# A nanobody against a Tox-PL-2 domain, mutation by mutation

The target is a Tox-PL-2 domain-containing protein from Cyanobacteriota, possibly just one domain of it.

Target sequence: MGSLSREEIYQALGNISIQFGNLECDKCAIALKSWSDGNGIEAKILKLRTKKRNDFFIISDRYGDSESITDNGIHYGVEVLGLVFDNLSPQGLPRDEWINDFSCRSGEFYLEELDNF

The binder is a 122-residue nanobody, starting as: EVQLVESGGGVVQPGGSLRLSCAASGFTIRFRHLYWYRQAAGIERELIASIIGEDDTEYVDSVKGRFTISRDNSENTMYLQMNSLRAEDTGLYYCARKERTYIGPPSSYLYWGQGTLVTVSS

Folding the sequences together gives this model.
């Protein structure tokens, strides 16, 4: 039982990510954070929120543009070792690519970093 | 890969019309902040029109009322309709996508196409 390699960590996070469907980003983020904490791996929660409060529609290039990936204008991901994981795909993305995967009706987001939920 | 490909440039007489296209691939254009710029000889590229969100548009004064930016989400293509063209509209026309960054200073930068040439001459 040696320490996990970077690739083993990414595979484990991807395997967690695929267990969650659309509209389950919060549950996915909790699972990713919990697994990372349990393995002593630093994990940062990223909260993406539409800038306008009445904008509840976010699309993702990874998921397709015909259906919102949120019902409240918020999407969560978890950043581990420079890649952000979420429920929309099993591979992580660099933070700037993750942010640029999303569009919303008002066109603008805020991003917050959280230590815990 | 993200690509933007401009087309529709050509030679047109003053007072004429031209429609430019910006075909996007590698991302969806819906809601995205997109721009048209132009560059005349000896001048820096200038912003002329933008579109964001649910087709909120803005124009610089020199083209307002003559140019119309639009997009067709089903074709993943942005357009610039140019009417009442003048000699000073001659230049290389570029489409651009706004990029977001969080790692450095809070800023945006632009992803550019290669441009399409518009010549307005009698």
């Amino acid at each position: 039982m040696g320490s996990l390699s970077r690739e083993e960590i990414y595979q484990a996070l991807g395997n967690i990510s695929i267990q969650f469907g659309n509209l389950e980003c919060d549950k996915c983020a909790i699972a990713l954070k919990s697994w990372s904490d349990g393995n002593g791996i630093e994990a940062k929660i990223l909260k993406l929120r539409t800038k306008k409060r009445n904008d509840f529609f976010i699309i993702s290039d990874r998921y397709g543009d015909s259906e919102s990936i949120t019902d409240n204008g918020i999407h969560y991901g978890v950043e581990v070792l420079g890649l952000v994981f979420d429920n929309l795909s099993p591979q992580g993305l660099p933070r700037d690519e993750w942010i640029n995967d999303f569009s919303c009706r008002s066109g603008e987001f805020y991003l917050e970093e959280l230590d815990n939920f | 890969e993200v690509q933007l490909v401009e087309s529709g440039g050509g030679v047109v007489q003053p007072g004429g019309s031209l429609r430019l296209s910006c075909a996007a691939s590698g991302f969806t254009i819906r809601f995205r902040h997109l721009y048209w710029y132009r560059q005349a000889a000896g001048i820096e590229r200038e912003l002329i029109a933008s579109i964001i969100g649910e087709d909120d548009t803005e124009y610089v004064d020199s083209v307002k009322g003559r140019f119309t930016i639009s997009r067709d989400n089903s074709e993943n293509t942005m357009y610039l309709q140019m009417n009442s063209l003048r000699a000073e509209d001659t230049g290389l026309y570029y489409c651009a996508r706004k990029e977001r960054t969080y790692i450095g200073p809070p800023s945006s930068y632009l992803y550019w196409g290669q441009g399409t040439l518009v010549t307005v001459s009698s």

The target's site spans a helix carrying Asp96, Ile99 and Asn100, strand residues including Ile59 and Ser103, and loops bearing Asp61, Asp65 and Arg105. Numbering is sequential along each chain, not by an antibody scheme.

Nothing here is measured: structures and outcomes alike are predictions. Each design is made from, and compared with, the best so far, called the reference.

## R32S and I52S

In the binder, CDR1's Arg32 forms a salt bridge with target Asp61, and CDR2's Ile52 rests against target Gly107. Can serines stand in?

Result: Predicted binding is much weaker, with no reliable pose. Losing the salt bridge may matter, but the two effects cannot be separated.

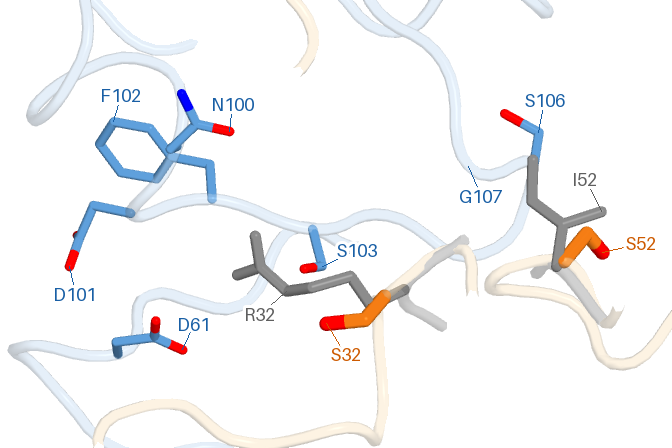
R32S and I52S laid onto the earlier pose near target Asp61 and Gly107, with old side chains gray, new ones orange and target residues blue. Throughout, dashed lines are the polar contacts of just the one model drawn; the description keeps to bonds found in a majority of the models.

## T28S

Binder Thr28, in CDR1, touches target Asp65 and hydrogen-bonds through its backbone to Asp61. What does removing its methyl group do?

Result: The modelled interface improves, and T28S is carried forward. Ser28 keeps both contacts and adds a hydrogen bond to Asp65, perhaps because its hydroxyl turns more freely. Binder Ile52 loses its Gly107 contact.

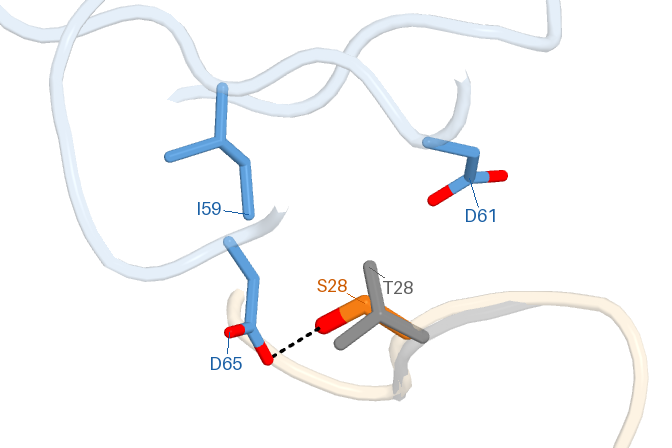
T28S beside target Ile59, Asp61 and Asp65.

## R30M

CDR1's Arg30 lies against target Ile59 and hydrogen-bonds to Asp65's backbone, close to the target's like-charged Arg105. Would neutral methionine suit?

Result: The mutation is computed to be highly unfavorable, and the binder's placement becomes uncertain. The hydrogen bond, which methionine cannot donate, may outweigh any repulsion.

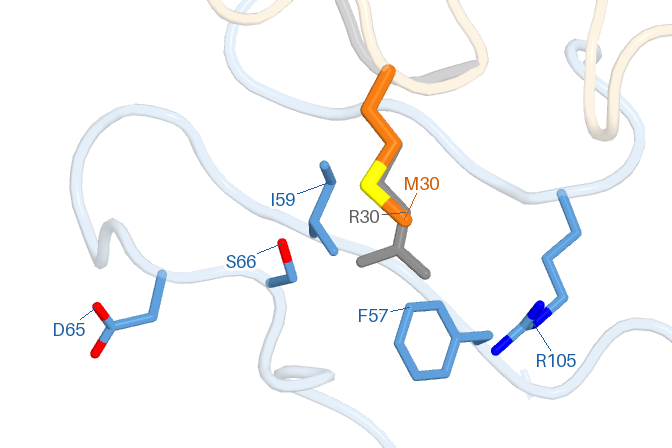
R30M among target Ile59, Asp65 and Arg105.

## T101D

Thr101, in CDR3, hydrogen-bonds to Asp96 on the target helix. How does aspartate fare?

Result: The modelled interface deteriorates sharply, leaving no trustworthy pose. The two carboxylates probably repel.

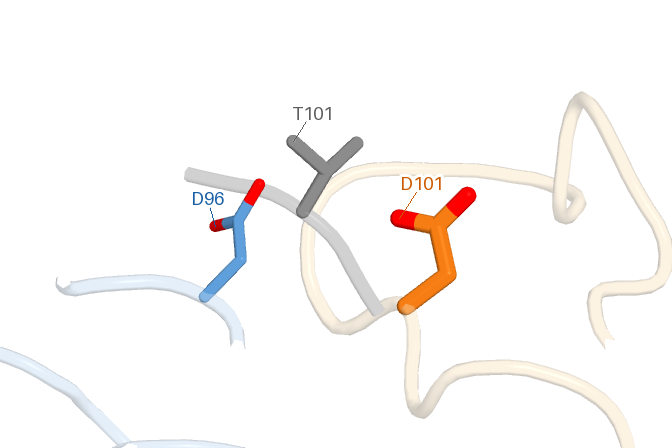
T101D laid onto the earlier pose beside target Asp96.

## E99L

CDR3's Glu99 only grazes target Asn100. What happens with leucine?

Result: Predicted binding is much stronger, and E99L joins T28S in the reference. Leu99 sits against Asn100, plausibly because leucine costs less to shield from water than a charged side chain. Binder Arg30 gains a backbone hydrogen bond to target Ser103, while Arg32 trades its Ser103 bond for bonds to the backbone of target Asp101 and Phe102.

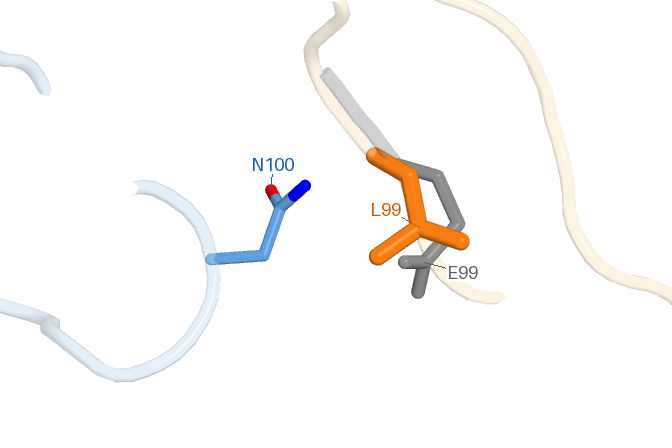
E99L beside target Asn100.

## G53T and I103L

Gly53 in CDR2 brushes the target's Arg105–Gly107 loop, and Ile103 in CDR3 touches target Asp96. Do threonine and leucine fit?

Result: Together they are predicted to be strongly deleterious, and no clear pose emerges. Threonine might crowd the loop, though neither mutation is tested alone.

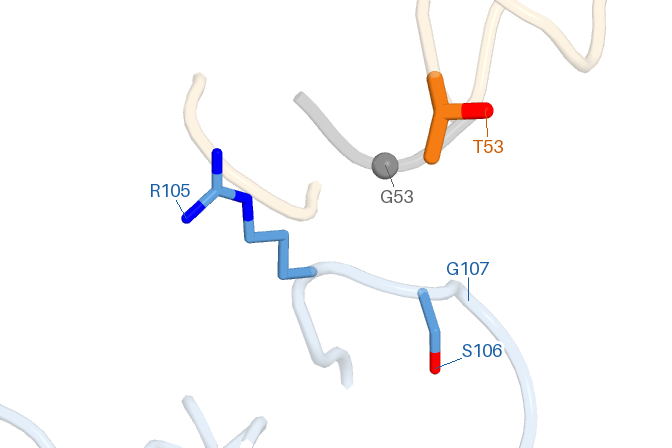
G53T near target Arg105, Ser106 and Gly107.

## S28T and I52S

Binder Ser28 hydrogen-bonds to target Asp65, and in this reference Ile52 again touches target Gly107. What if they become threonine and serine?

Result: Predicted binding is far weaker, without a settled pose. The design undoes T28S, but trimming Ile52 may also contribute.

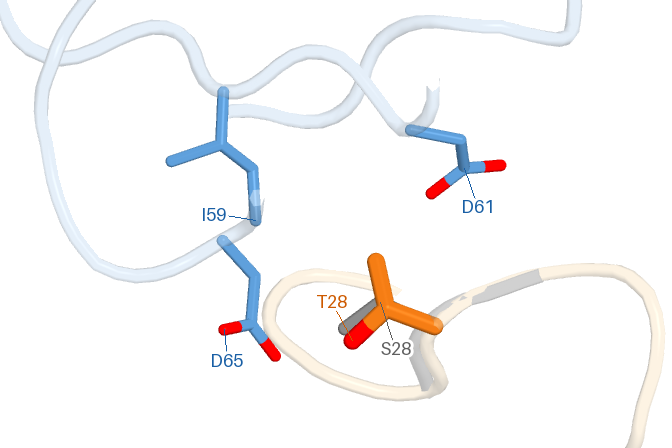
S28T laid onto the earlier pose near target Asp61 and Asp65.

## I52D

Binder Ile52 offers target Gly107 a nonpolar surface. Can aspartate take its place?

Result: The change is computed to be unfavorable. Asp52 makes no lasting contact, binder Glu54 loses its salt bridge and backbone bond to target Arg105, and binder Arg32 loses its bond to target Asp101. Isoleucine may help position CDR2.

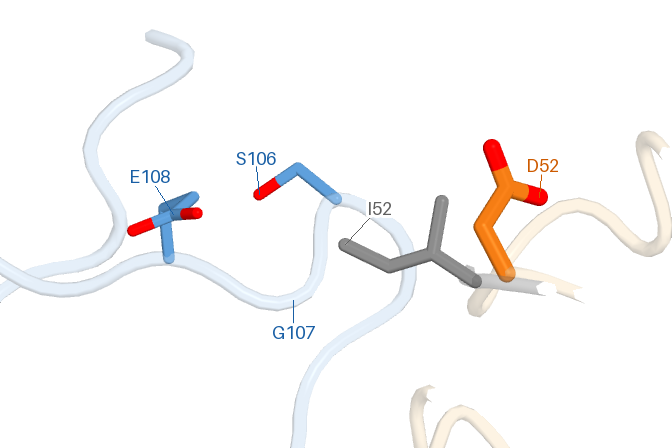
I52D near target Ser106, Gly107 and Glu108.

## R32Y

Binder Arg32 pairs with target Asp61 and hydrogen-bonds to the target backbone from Asn100 to Phe102. Is tyrosine a substitute?

Result: The modelled interface deteriorates severely, with no dependable placement. A neutral ring presumably cannot replace the charge pairing.

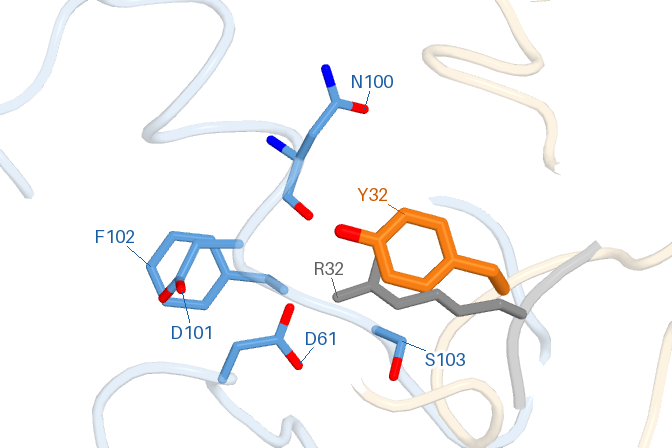
R32Y laid onto the earlier pose near target Asp61 and Asn100–Ser103.

## T101D alongside Leu99

With Leu99 in place, binder Thr101 still hydrogen-bonds to target Asp96. How does aspartate fare in this setting?

Result: Predicted binding is again much weaker. This time the model shows binder Asp101 close to Asp96, supporting repulsion as the cause.

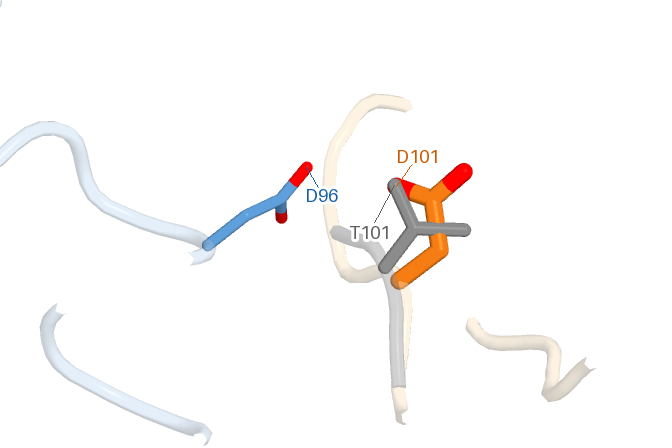
T101D beside target Asp96.

## R32F

Besides its polar bonds, binder Arg32 leans on target Ser103. Could phenylalanine serve through packing?

Result: It is predicted to be very deleterious, and the pose is unresolved. As with tyrosine, the missing positive charge is a likely reason.

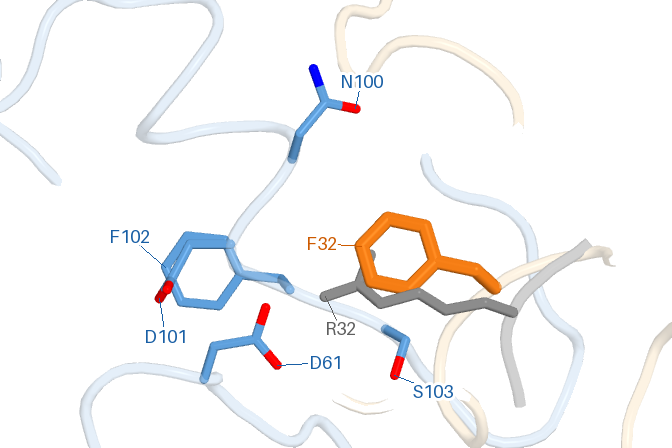
R32F laid onto the earlier pose near target Asp61 and Ser103.

## E54Y and R100K

CDR2's Glu54 forms a salt bridge with target Arg105, and the backbone of CDR3's Arg100 bonds to target Asn100. What do tyrosine and lysine do?

Result: The pair is computed to be strongly unfavorable, yielding no convincing pose. Removing Glu54's charge is a plausible cause, but lysine may share the blame.

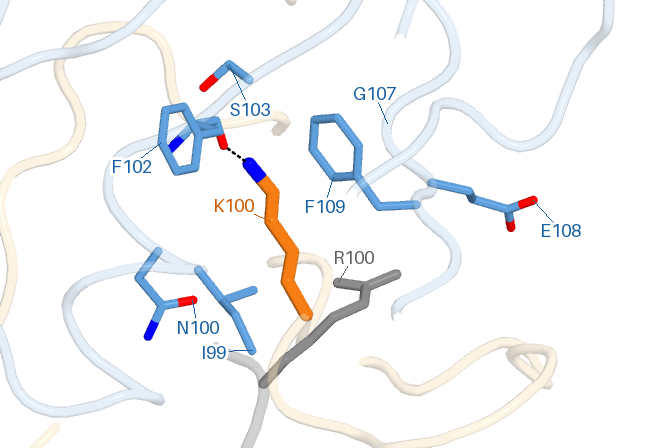
R100K near target Ile99, Asn100 and Phe109.

## F31Y and Y102L

CDR1's Phe31 nestles among target Phe57, Ile59 and Ser103–Arg105, while CDR3's Tyr102 covers target Ile99 and Leu111. How do tyrosine and leucine compare?

Result: Predicted binding is weaker. Tyr31 loses the Ser103 contact, Leu102 exchanges Ile99 for target Arg95, and binder Ile103 leaves target Asp96. Either the added hydroxyl or the lost ring could impair packing.

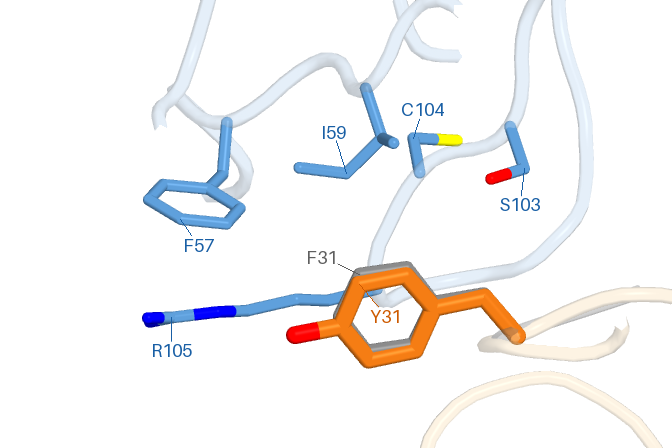
F31Y among target Phe57, Ile59 and Ser103–Arg105.

## R100N

Binder Arg100's only steady contact is its backbone bond to target Asn100. Will the shorter asparagine do?

Result: The modelled interface deteriorates greatly. The asparagine adds bonds to the backbone of target Ile99 and Phe102, but binder Thr101 and Tyr102 lose theirs to target Asp96. The new bonds may pull CDR3 out of position.

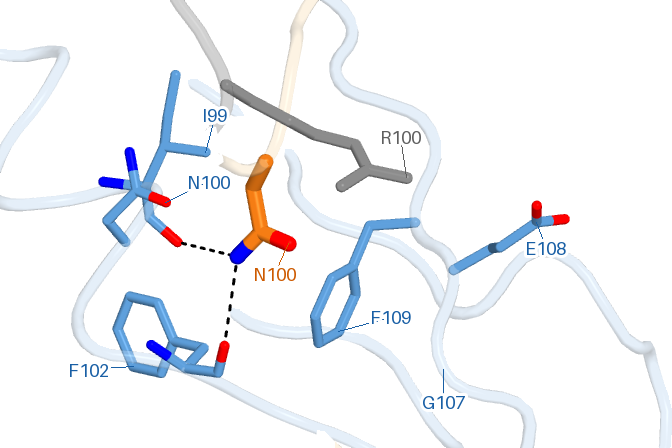
R100N near target Ile99, Asn100 and Phe102.

## T101G and S107R

In CDR3, Thr101 bonds to target Asp96, while Ser107 has no regular target partner. What follows from glycine and arginine?

Result: Predicted binding is far weaker. Gly101 hardly reaches Asp96, and binder Arg107 finds no partner either. The lost hydrogen bond and a looser loop are plausible causes, though neither mutation is isolated.

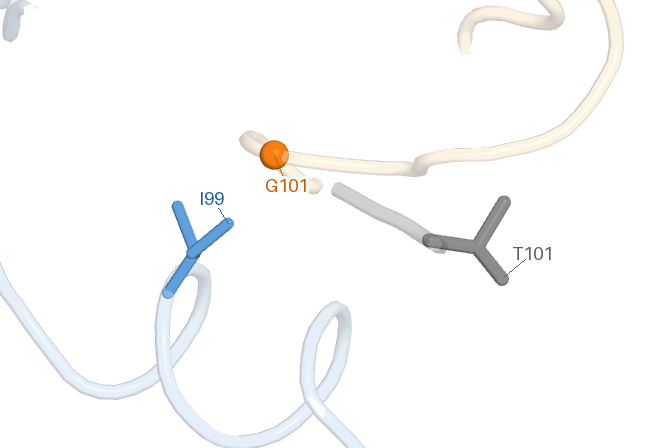
T101G near target Ile99, with the old binder laid onto the new pose.

## Y102W

Binder Tyr102 contacts target Ile99 and Leu111, and its backbone bonds to Asp96. What does a larger ring bring?

Result: The mutation is predicted to be about neutral, so the reference stays. Trp102 keeps those contacts and also reaches target Leu46, Arg95, Glu112 and Glu113. The contacts do not explain the lack of gain.

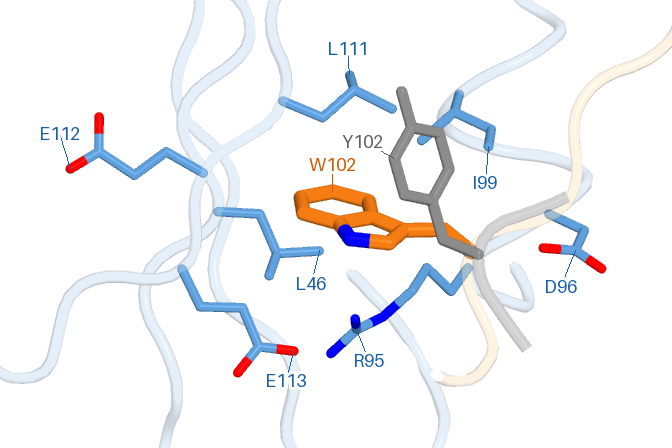
Y102W among target Leu46, Arg95, Ile99 and Leu111.

## R32K and R100W

Binder Arg32 bridges to target Asp61, and binder Arg100's backbone bonds to target Asn100. What about lysine and tryptophan?

Result: The pair is predicted to be beneficial, and both are kept. Lys32 preserves the salt bridge and hydrogen-bonds to target Ser103 in place of arginine's bonds to the backbone. Trp100 retains the Asn100 bond. Binder Arg30 now rests on target Asp65, and His33 replaces Ile52 against target Gly107. Keeping the charge probably makes lysine acceptable, but neither mutation can be credited alone.

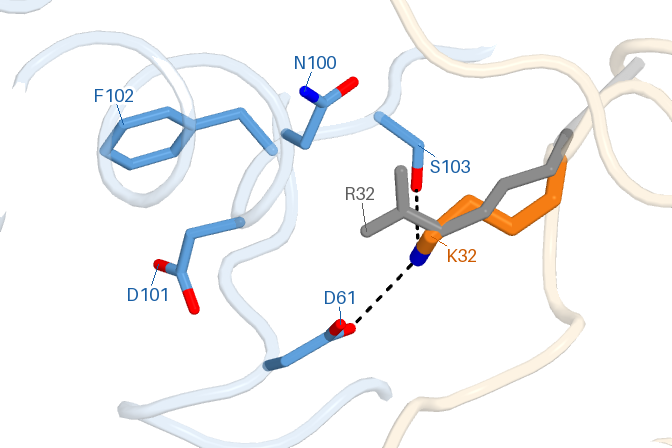
R32K near target Asp61 and Asn100–Ser103.

## What the target wants

The best design carries T28S, R32K, E99L and R100W, and its predicted binding is much stronger than the start's, with a confidently modelled interface.

Final sequence: EVQLVESGGGVVQPGGSLRLSCAASGFSIRFKHLYWYRQAAGIERELIASIIGEDDTEYVDSVKGRFTISRDNSENTMYLQMNSLRAEDTGLYYCARKLWTYIGPPSSYLYWGQGTLVTVSS

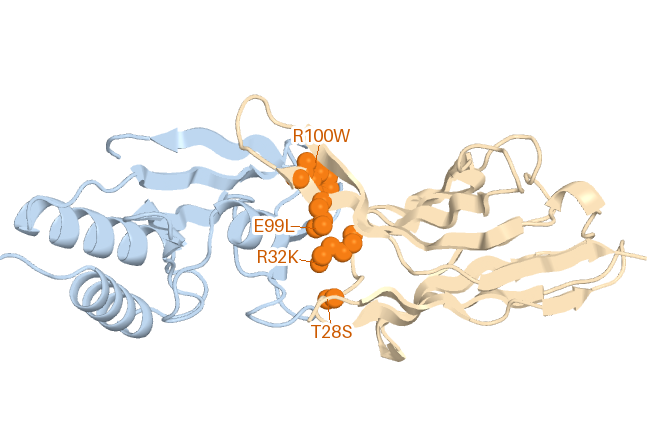
The final complex, with the target pale blue, the binder pale orange and side chains that differ from the start as orange spheres.

In CDR1, the predictions favor serine at 28 beside target Asp65, arginine at 30, phenylalanine at 31 against target Phe57 and Ile59, and a positive charge at 32 for target Asp61. In CDR2, they favor keeping Ile52, Gly53 and the Glu54 that pairs with target Arg105, although the last two are changed only in double mutants.

In CDR3, they favor leucine at 99 against target Asn100, threonine at 101 for target Asp96, and an aromatic ring at 102 over target Ile99 and Leu111. Position 100 accepts arginine or, alongside Lys32, tryptophan.

They argue against aspartate at binder positions 52 and 101, methionine at 30, uncharged residues at 32 and asparagine at 100. Extra contacts alone do not ensure stronger predicted binding.